The target is a PqqD family protein from Thermoplasmata.

Target sequence: MKKLNLKLKPIRQIDWIEENGLIRLKVIKFRSRLGQWLCRCFKRPNYFFINLDEIGSFIWKKCNGKNTIEEILQELEEKYGKEMMKERLIIFLQMLEKYGYIRYEE

Starting nanobody, numbered sequentially along the chain: QVQLQESGGGLVQAGGSLRLSCAASGSILSLFNIGWYRQAPGKQRELVAVIEMGRPFYADSVKGRFTISRDNAKNTVYLQMDSLRPEDTAVYYCNAQKHPFIDEHYWGQGTQVTVSS

Structure prediction before any mutation:
């Protein structure tokens, strides 16, 4: 597993909504005109939601380009406990970055 | 999509042992954080054991008595339960979650474990 620099600052790159206190990421399926046309032809939305749990929602709200990963980790450990929190946070952020839902700023 | 099927529950005397199995279909189980929860009548469902990122983790109430393991070739996770106590009586559920902090869990239907004194 590639080490992640904890001084990086994650920044949200996609739209989301908040329902019942939880974050739902709005992910666009097709950005091409062909994909958009296909969604219209089959009368299906050109997006889907990824529902975050309570902890994921907390993390997402902190991904504003102003908090380092280390700062987010400290808040998580304080609020939700330390058990495997660093490993879980790193895997979660790496997944978000892999799919383009966040980027990092130094 | 992953579907989970538990087996191996039953009636056992206190101090005895049982081995629960959770067979997965529809996806490869090694791609998931996978584990066991239990729910006694009138109580909330509680974590028993989980394999998360290849590491086993246990509730304090079962440490040293229960062992979680995974057989990737059979796409199956096991819970070996030794030194069983009446308070271990519950419906045991298998659970799979692919990504931390994403609210997408797959549950089995549960298997009853009853420990008589």
């Amino acid at each position: 597993m590639k080490k992640l620099n904890l001084k990086l600052k994650p920044i949200r790159q996609i739209d989301w909504i908040e329902e019942n206190g939880l974050i739902r990421l709005k992910v666009i399926k097709f950005r091409s005109r062909l994909g958009q046309w296909l969604c219209r032809c089959f009368k299906r939305p050109n997006y889907f939601f990824i529902n975050l749990d309570e902890i994921g929602s907390f993390i997402w709200k902190k991904c504003n380009g102003k908090n380092t990963i280390e700062e987010i980790l400290q808040e998580l450990e304080e609020k939700y406990g330390k058990e495997m929190m660093k490993e879980r946070l790193i895997i979660f952020l790496q997944m978000l970055e892999k799919y383009g839902y966040i980027r990092y700023e130094e | 999509q992953v579907q989970l099927q538990e087996s191996g529950g039953g009636l056992v005397q206190a101090g005895g042992s049982l081995r629960l199995s959770c067979a997965a279909s529809g996806s490869i189980l090694s791609l998931f954080n996978i584990g066991w929860y239990r729910q006694a009548p009138g109580k909330q469902r509680e974590l028993v054991a989980v394999i998360e990122m290849g590491r086993p983790f246990y509730a304090d109430s079962v440490k040293g008595r229960f062992t979680i393991s995974r057989d990737n070739a059979k796409n199956t996770v096991y819970l070996q339960m030794d030194s069983l106590r009446p308070e271990d009586t519950a419906v045991y559920y298998c659970n799979a979650q692919k990504h931390p902090f994403i609210d997408e869990h797959y549950w089995g239907q549960g298997t009853q474990v009853t420990v008589s004194s």

All structures and binding effects here are computed rather than measured, and may be mistaken.

## Candidate 1

Met53Ile+Phe57Lys changes the binder's CDR2 loop, where Met53 rests against target Glu87 and Ile91, and Phe57 against target Glu83. Predicted affinity moves upward, and this becomes the working design.

The binder shifts, bringing Ile53 against target Ile55, Tyr80, Gly81, Met85 and Arg88, while Lys57 finds no lasting partner. Binder Gly54 and Arg70 gain polar contacts with target Glu83, although binder Glu52 loses its salt bridge to target Arg88. The new seating may explain the gain, but neither substitution can be credited alone.

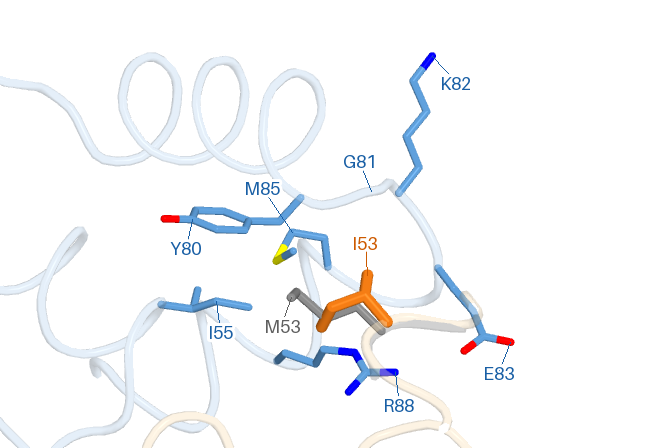
Met53Ile near target Ile55, Tyr80, Met85 and Arg88, with the old side chain overlaid in gray, the new one orange and the target blue. These views use one predicted model apiece and draw its polar contacts as dashes; the text goes by what most predictions agree on, which may be fewer bonds.

## Candidate 2

Phe32Tyr adds a hydroxyl to a CDR1 ring that only grazes target Arg88. The substitution is predicted to leave binding about the same, and is not kept. Tyrosine also just brushes that arginine, so the hydroxyl apparently adds little in this pose.

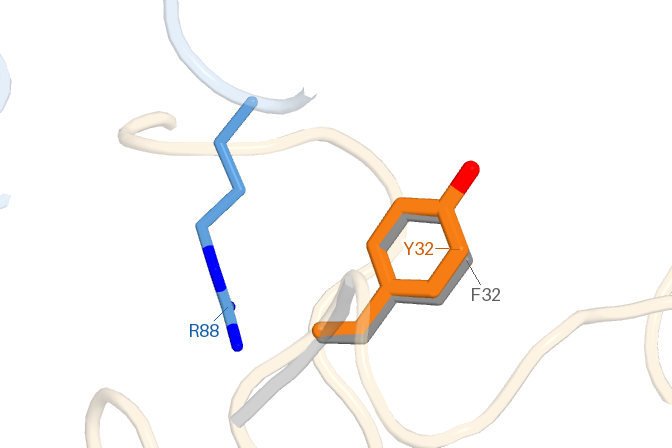
Phe32Tyr beside target Arg88.

## Candidate 3

Leu31Thr+Ile102Val shortens two side chains. Leu31 touches target Met84 and hydrogen-bonds through its backbone to target Arg88; Ile102, in CDR3, lies against target Phe92 and Met95. Modelled recognition is poorer, so the working design stands.

The pose shifts, Thr31 disengages, and Val102 only skims the surface. Reduced hydrophobic packing at either position could be responsible.

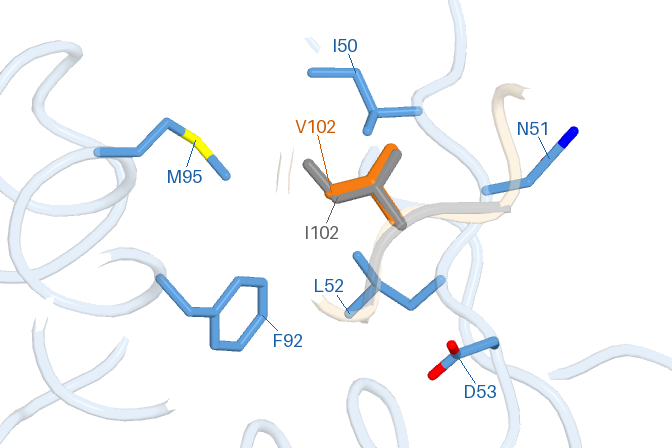
Ile102Val near target Ile50, Phe92 and Met95.

## Candidate 4

Glu52Leu+Gly54Ser+Ile102Leu replaces a currently unengaged glutamate, a glycine whose backbone bonds to target Glu83, and the isoleucine on target Phe92 and Met95. Predicted affinity falls steeply, and the candidate is dropped.

In a shifted pose, Leu52 meets target Met84 and Leu102 meets target Ile50 and Met95, but Ser54 lacks the backbone bond. Serine may disfavor a turn that glycine permits, though its effect is not isolated.

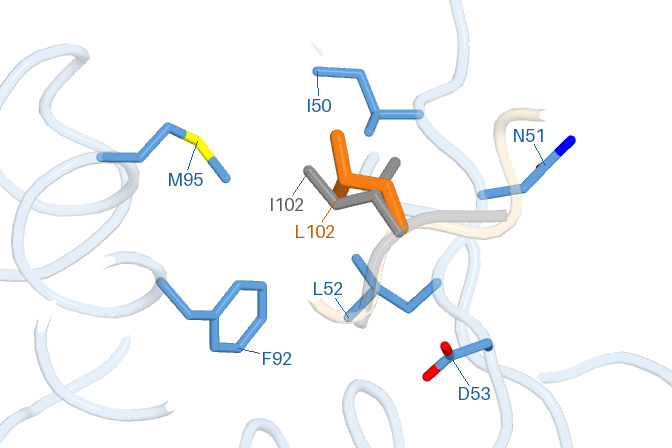
Ile102Leu near target Ile50, Phe92 and Met95.

## Candidate 5

Ile102Tyr alone puts an aromatic ring where isoleucine meets target Phe92 and Met95. Engineered into the working design, it loosens predicted binding and is set aside.

Tyr102 contacts target Ile50, Leu52 and Phe92 but leaves Met95, and binder Gly54 and Arg70 let go of target Glu83. The bulkier side chain probably fits this hydrophobic patch less comfortably.

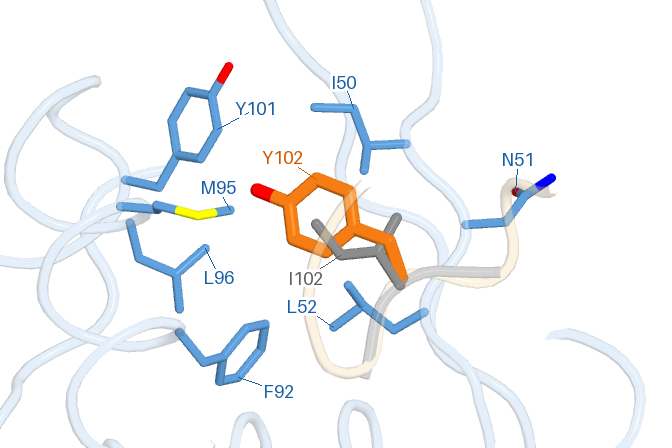
Ile102Tyr among target Ile50, Leu52, Phe92 and Met95.

## Candidate 6

Gly54Ser+Pro100Leu alters the glycine bonded to target Glu83 and a CDR3 proline lying on target Arg88 and Ile91. Computed recognition is much poorer, and neither substitution is kept.

Leu100 retains proline's partners, but the binder moves and Ser54 again makes no stable contact. Glycine and proline both shape backbones, so altered loop geometry is a plausible cause.

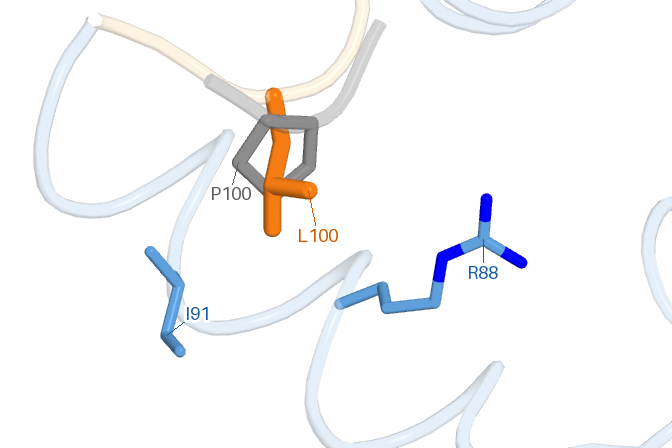
Pro100Leu beside target Arg88 and Ile91.

## Candidate 7

Glu52Leu+Ile53Arg replaces the unengaged glutamate and the isoleucine nestled among target Ile55, Tyr80, Gly81, Met85 and Arg88. Expected affinity moves downward, leaving the working design unchanged.

The binder resettles with Leu52 on target Arg88 and Ile91, while Arg53 touches target Ile91 and hydrogen-bonds to target Gln94. These contacts apparently fail to repay the polar links lost at target Glu83 and Asp53.

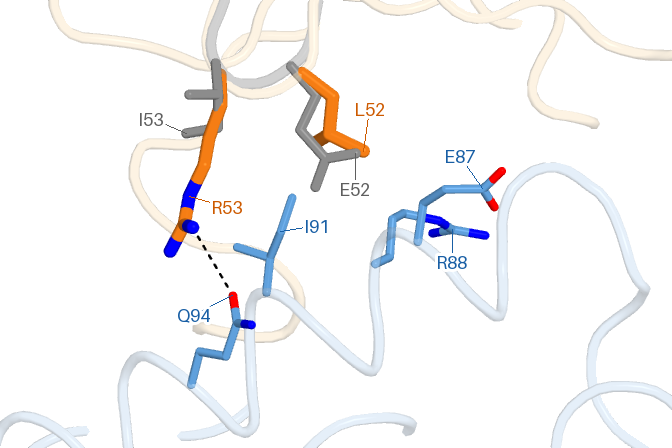
Glu52Leu+Ile53Arg near target Arg88, Ile91 and Gln94, with the old binder overlaid on the new pose.

## Candidate 8

Asp103Thr changes a CDR3 residue that touches target Asn51 and pairs with it backbone to backbone. The substitution tightens predicted binding and joins the working design.

Thr103 keeps that pairing, adds a side-chain hydrogen bond to the same backbone, and rests on target Asp53. The added bond probably helps, as may removing a negative charge near an aspartate. The pose also shifts: binder Ile53 moves to target Glu87 and Ile91, and binder Glu52 regains its salt bridge with target Arg88.

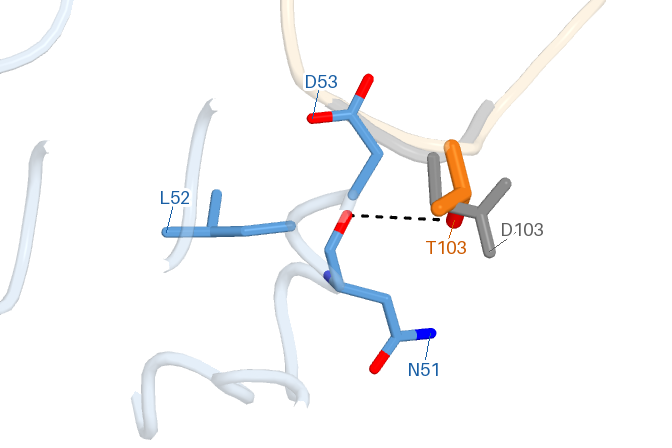
Asp103Thr alongside target Asn51, Leu52 and Asp53.

## Candidate 9

Lys57Pro+Ile102Thr+Thr103Trp replaces a lysine now salt-bridged to target Glu83, an isoleucine now on target Ile50 and Met95, and the threonine bonded to target Asn51. Predicted recognition is far poorer, and the candidate is discarded.

No reliable pose emerges, so new contacts cannot be read. Lost charge pairing, weaker hydrophobic packing and crowding by tryptophan are all possible causes.

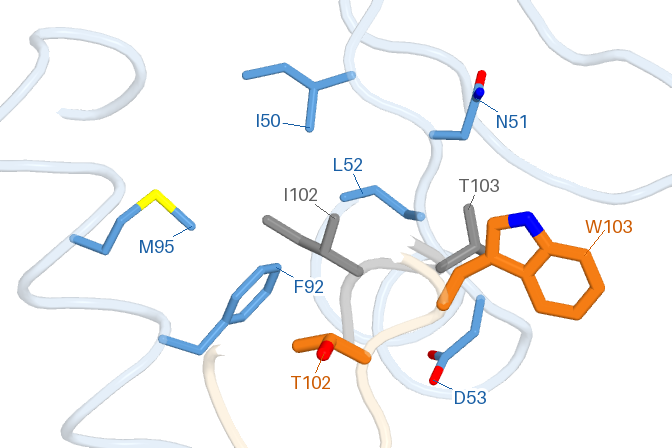
Ile102Thr+Thr103Trp laid onto the earlier pose near target Ile50, Asn51, Asp53 and Met95.

## Candidate 10

Pro100Trp+Ile102Leu+Thr103Met changes CDR3 where proline touches target Arg88, Ile91 and Phe92, isoleucine touches target Ile50 and Met95, and threonine bonds to target Asn51. Computed affinity drops sharply, so nothing carries forward.

The binder cannot be placed with confidence. Tryptophan may be too large for proline's space, and methionine lacks threonine's hydrogen-bonding hydroxyl.

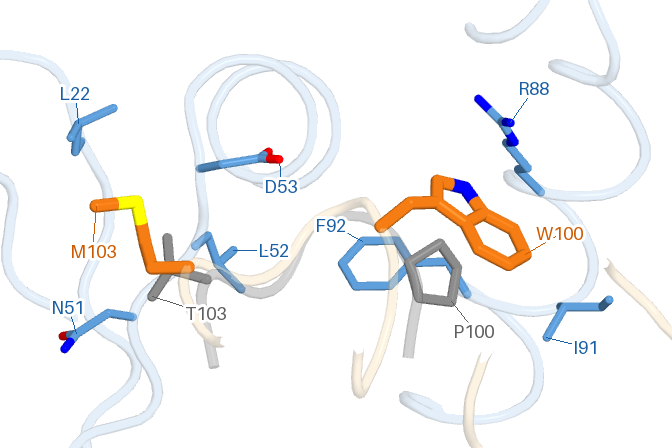
Pro100Trp+Thr103Met near target Asn51, Asp53, Arg88 and Ile91.

## Candidate 11

Lys57Thr+Phe101Tyr+Thr103Phe alters the partners of target Glu83 and Asn51, along with Phe101, whose ring sits among target Ile55, Gly56, Ile59, Met85, Arg88 and Phe92. Together they greatly loosen predicted binding and are rejected.

The pose is uncertain. Burying a hydroxyl in that largely nonpolar pocket could be costly, but so could either accompanying substitution.

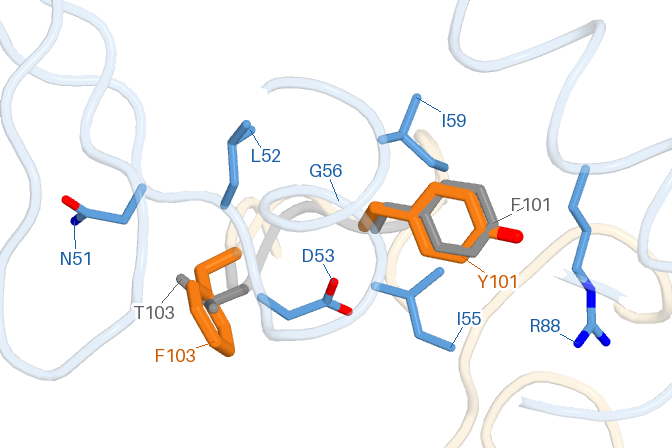
Phe101Tyr+Thr103Phe near target Asn51, Asp53, Ile55 and Ile59.

## Candidate 12

Ile102Arg introduces a charge where isoleucine lies on target Ile50 and Met95. Modelled recognition is much poorer, and isoleucine stays. There is no dependable pose to inspect, but a long, charged side chain probably suits these nonpolar neighbors badly.

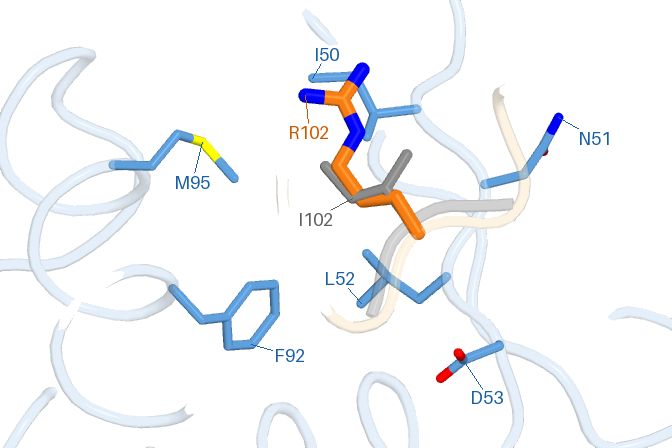
Ile102Arg near target Ile50, Phe92 and Met95.

## Candidate 13

Phe101Val shrinks the residue that fills the pocket around target Ile55, Ile59 and Phe92 and pairs with the backbone of target Asp53. Predicted affinity plunges, so phenylalanine is retained.

The complex has no convincing arrangement. Since valine is also hydrophobic, the pocket likely needs the ring's reach and shape as well as its nonpolar character.

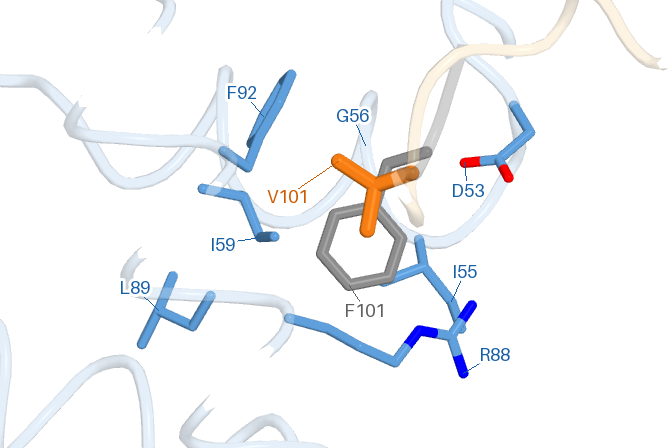
Phe101Val among target Ile55, Gly56, Ile59 and Phe92.

## Candidate 14

Leu29Glu+Phe32Tyr+His99Tyr replaces a leucine with no regular target contact, a phenylalanine now resting on target Arg88, and a histidine on target Met95. The combination tightens predicted binding and becomes the working design.

Both tyrosines keep the old packing and add a hydrogen bond: binder Tyr32 to target Arg88, and binder Tyr99 to the target's own Tyr99. Glu29 remains unengaged. The hydroxyls plausibly explain the gain, although no substitution is isolated here, and Phe32Tyr alone makes little difference in the earlier pose.

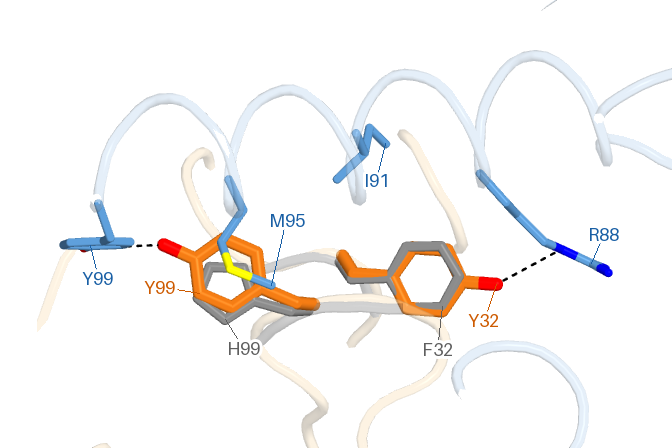
Phe32Tyr+His99Tyr near target Arg88, Met95 and Tyr99.

## Candidate 15

Tyr32Pro+Ile53Pro+Thr103Asn replaces the tyrosine on target Arg88, the isoleucine on target Met84, Glu87 and Ile91, and the threonine on target Asn51 and Asp53. Expected recognition is far poorer, and the working design stands.

Pro32 loses contact, Pro53 touches target Met84 and Arg88, and Asn103 keeps the backbone pairing without threonine's extra bond. Binder Lys57 also loses its salt bridge. These scattered losses probably add up.

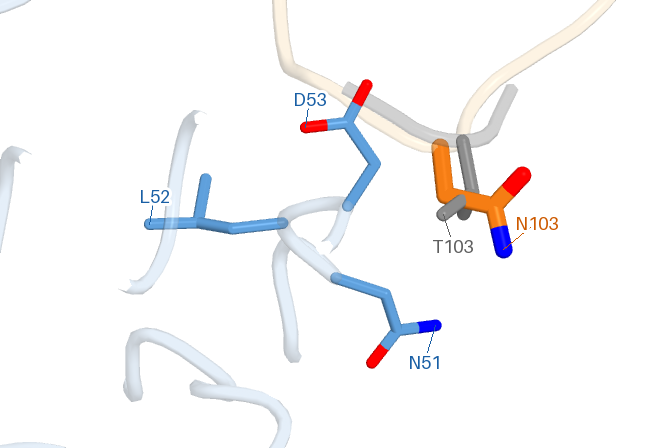
Thr103Asn alongside target Asn51, Leu52 and Asp53.

## Candidate 16

Tyr32Ser+Phe101Gln+Ile102Gly changes the tyrosine on target Arg88, the pocket-filling ring, and the isoleucine on target Ile50 and Met95. Computed affinity moves far downward, and the candidate is dropped.

In the shifted pose, Ser32 disengages and Gly102 scarcely reaches the target. Gln101 holds its backbone bond but loses target Ile59, Met85 and Arg88. Backbone pairing seemingly cannot compensate for so much missing packing.

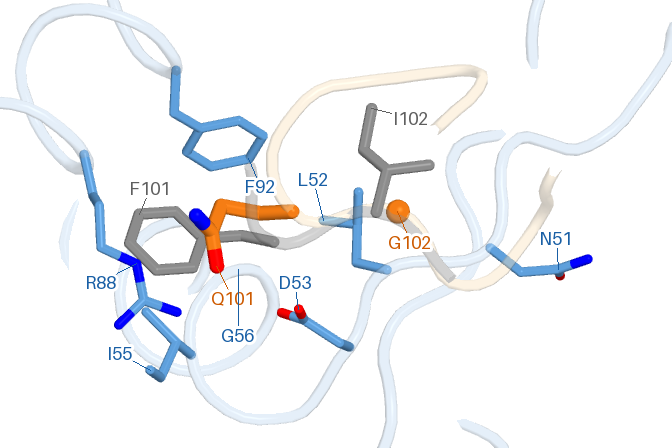
Phe101Gln+Ile102Gly near target Asp53, Ile55, Gly56 and Phe92.

## Candidate 17

Glu52Asn+Ile53Val+Lys57Ala alters CDR2, where Glu52 and Lys57 form salt bridges with target Arg88 and Glu83 respectively, and Ile53 covers target Met84, Glu87 and Ile91. The substitutions substantially loosen predicted binding and are not adopted.

Both bridges vanish. Val53 retains only target Met84, which Asn52 merely grazes and binder Arg55 leaves. The loop's charge pairing and packing therefore appear important, at least collectively.

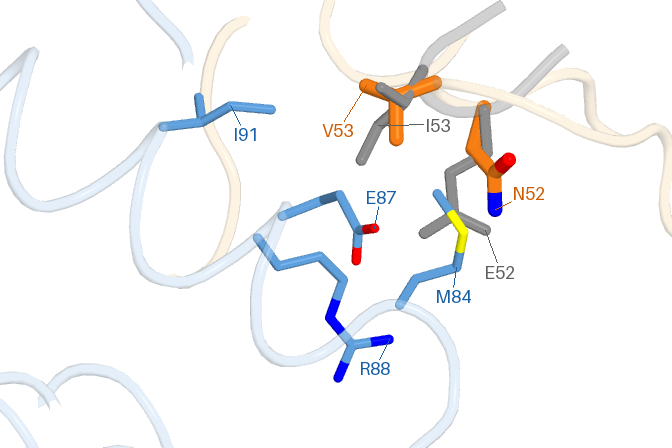
Glu52Asn+Ile53Val near target Met84, Glu87, Arg88 and Ile91.

## Candidate 18

Tyr99Leu replaces the binder ring that lies on target Met95 and hydrogen-bonds to target Tyr99. Modelled recognition is much poorer, so tyrosine stays.

Leucine still touches target Met95 but cannot make the bond, and new hydrogen bonds from binder Glu104 to target Asn51 do not compensate. This suggests that the ring, its hydroxyl or both matter.

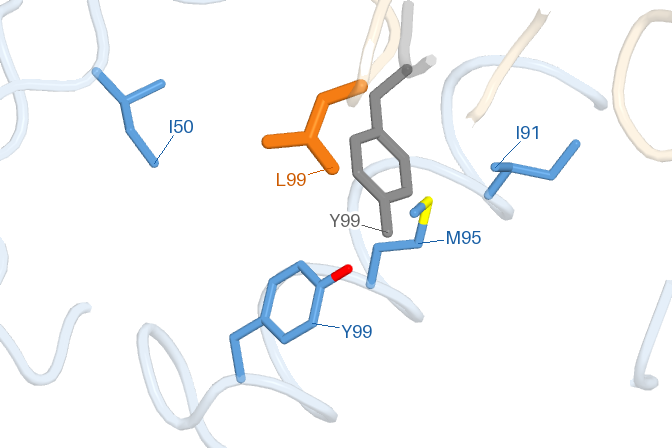
Tyr99Leu near target Ile50, Ile91, Met95 and Tyr99.

## Candidate 19

Tyr99His+Pro100Phe+Phe101Lys replaces the tyrosine on target Met95 and Tyr99, the proline on target Arg88, Ile91 and Phe92, and the ring in the pocket. Predicted affinity falls heavily, and the candidate is discarded.

No trustworthy pose results. Burying lysine's charge among nonpolar residues is a likely penalty, though the other substitutions may contribute.

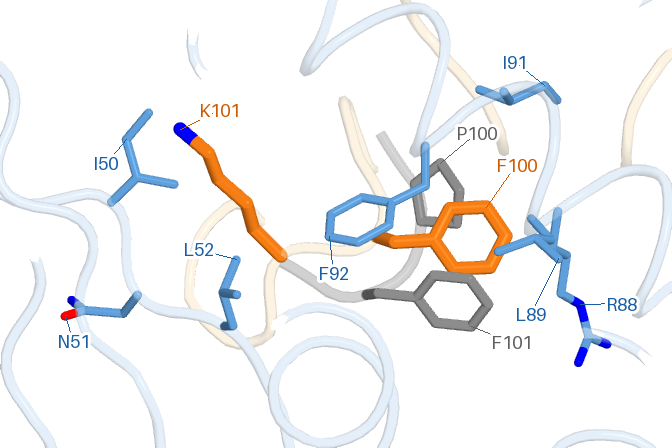
Pro100Phe+Phe101Lys laid onto the earlier pose near target Arg88, Ile91 and Phe92.

## What this target wants

The best design is candidate 14, which carries Leu29Glu+Phe32Tyr+Met53Ile+Phe57Lys+His99Tyr+Asp103Thr. Its interface is modelled with confidence, and it is predicted to bind far better than the starting nanobody.

Final sequence: QVQLQESGGGLVQAGGSLRLSCAASGSIESLYNIGWYRQAPGKQRELVAVIEIGRPKYADSVKGRFTISRDNAKNTVYLQMDSLRPEDTAVYYCNAQKYPFITEHYWGQGTQVTVSS

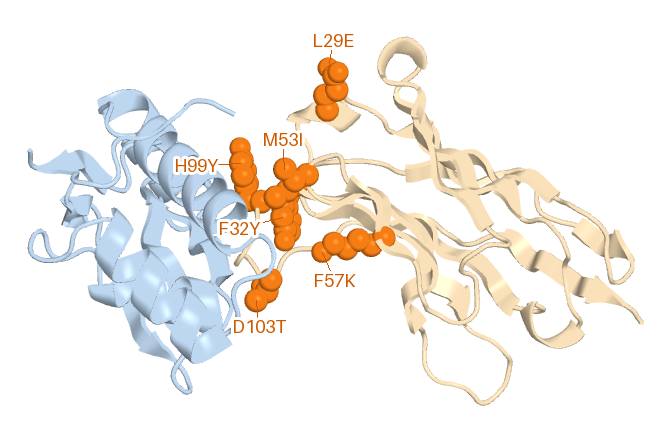
The final complex, with the target pale blue, the binder pale orange and side chains that differ from the start as orange spheres.

The predictions favor a CDR3 that combines hydrophobic fit with backbone pairing to target Asn51 and Asp53. Binder Phe101 fills the pocket between the target's helices, and Ile102 covers target Ile50 and Met95. Binder position 103 favors threonine, whose hydroxyl can bond to the target strand, while position 99 favors a tyrosine reaching target Met95 and Tyr99. Binder Pro100 seems worth keeping, although it is only ever replaced alongside other residues.

Around this core, the predictions favor binder Tyr32 and an acidic Glu52 against target Arg88, a hydrophobic Ile53 on target Met84 and Ile91, and a basic Lys57 opposite target Glu83. That evidence comes mostly from combined substitutions, and binder Glu29 has no evident interface role.

The predictions disfavor shrinking binder position 101 to valine, placing arginine or tyrosine at 102, and using leucine at 99. With less certainty, they also argue against polar residues at 101, bulky ones at 100 or 103, serine at 54, and stripping CDR2 of its salt bridges.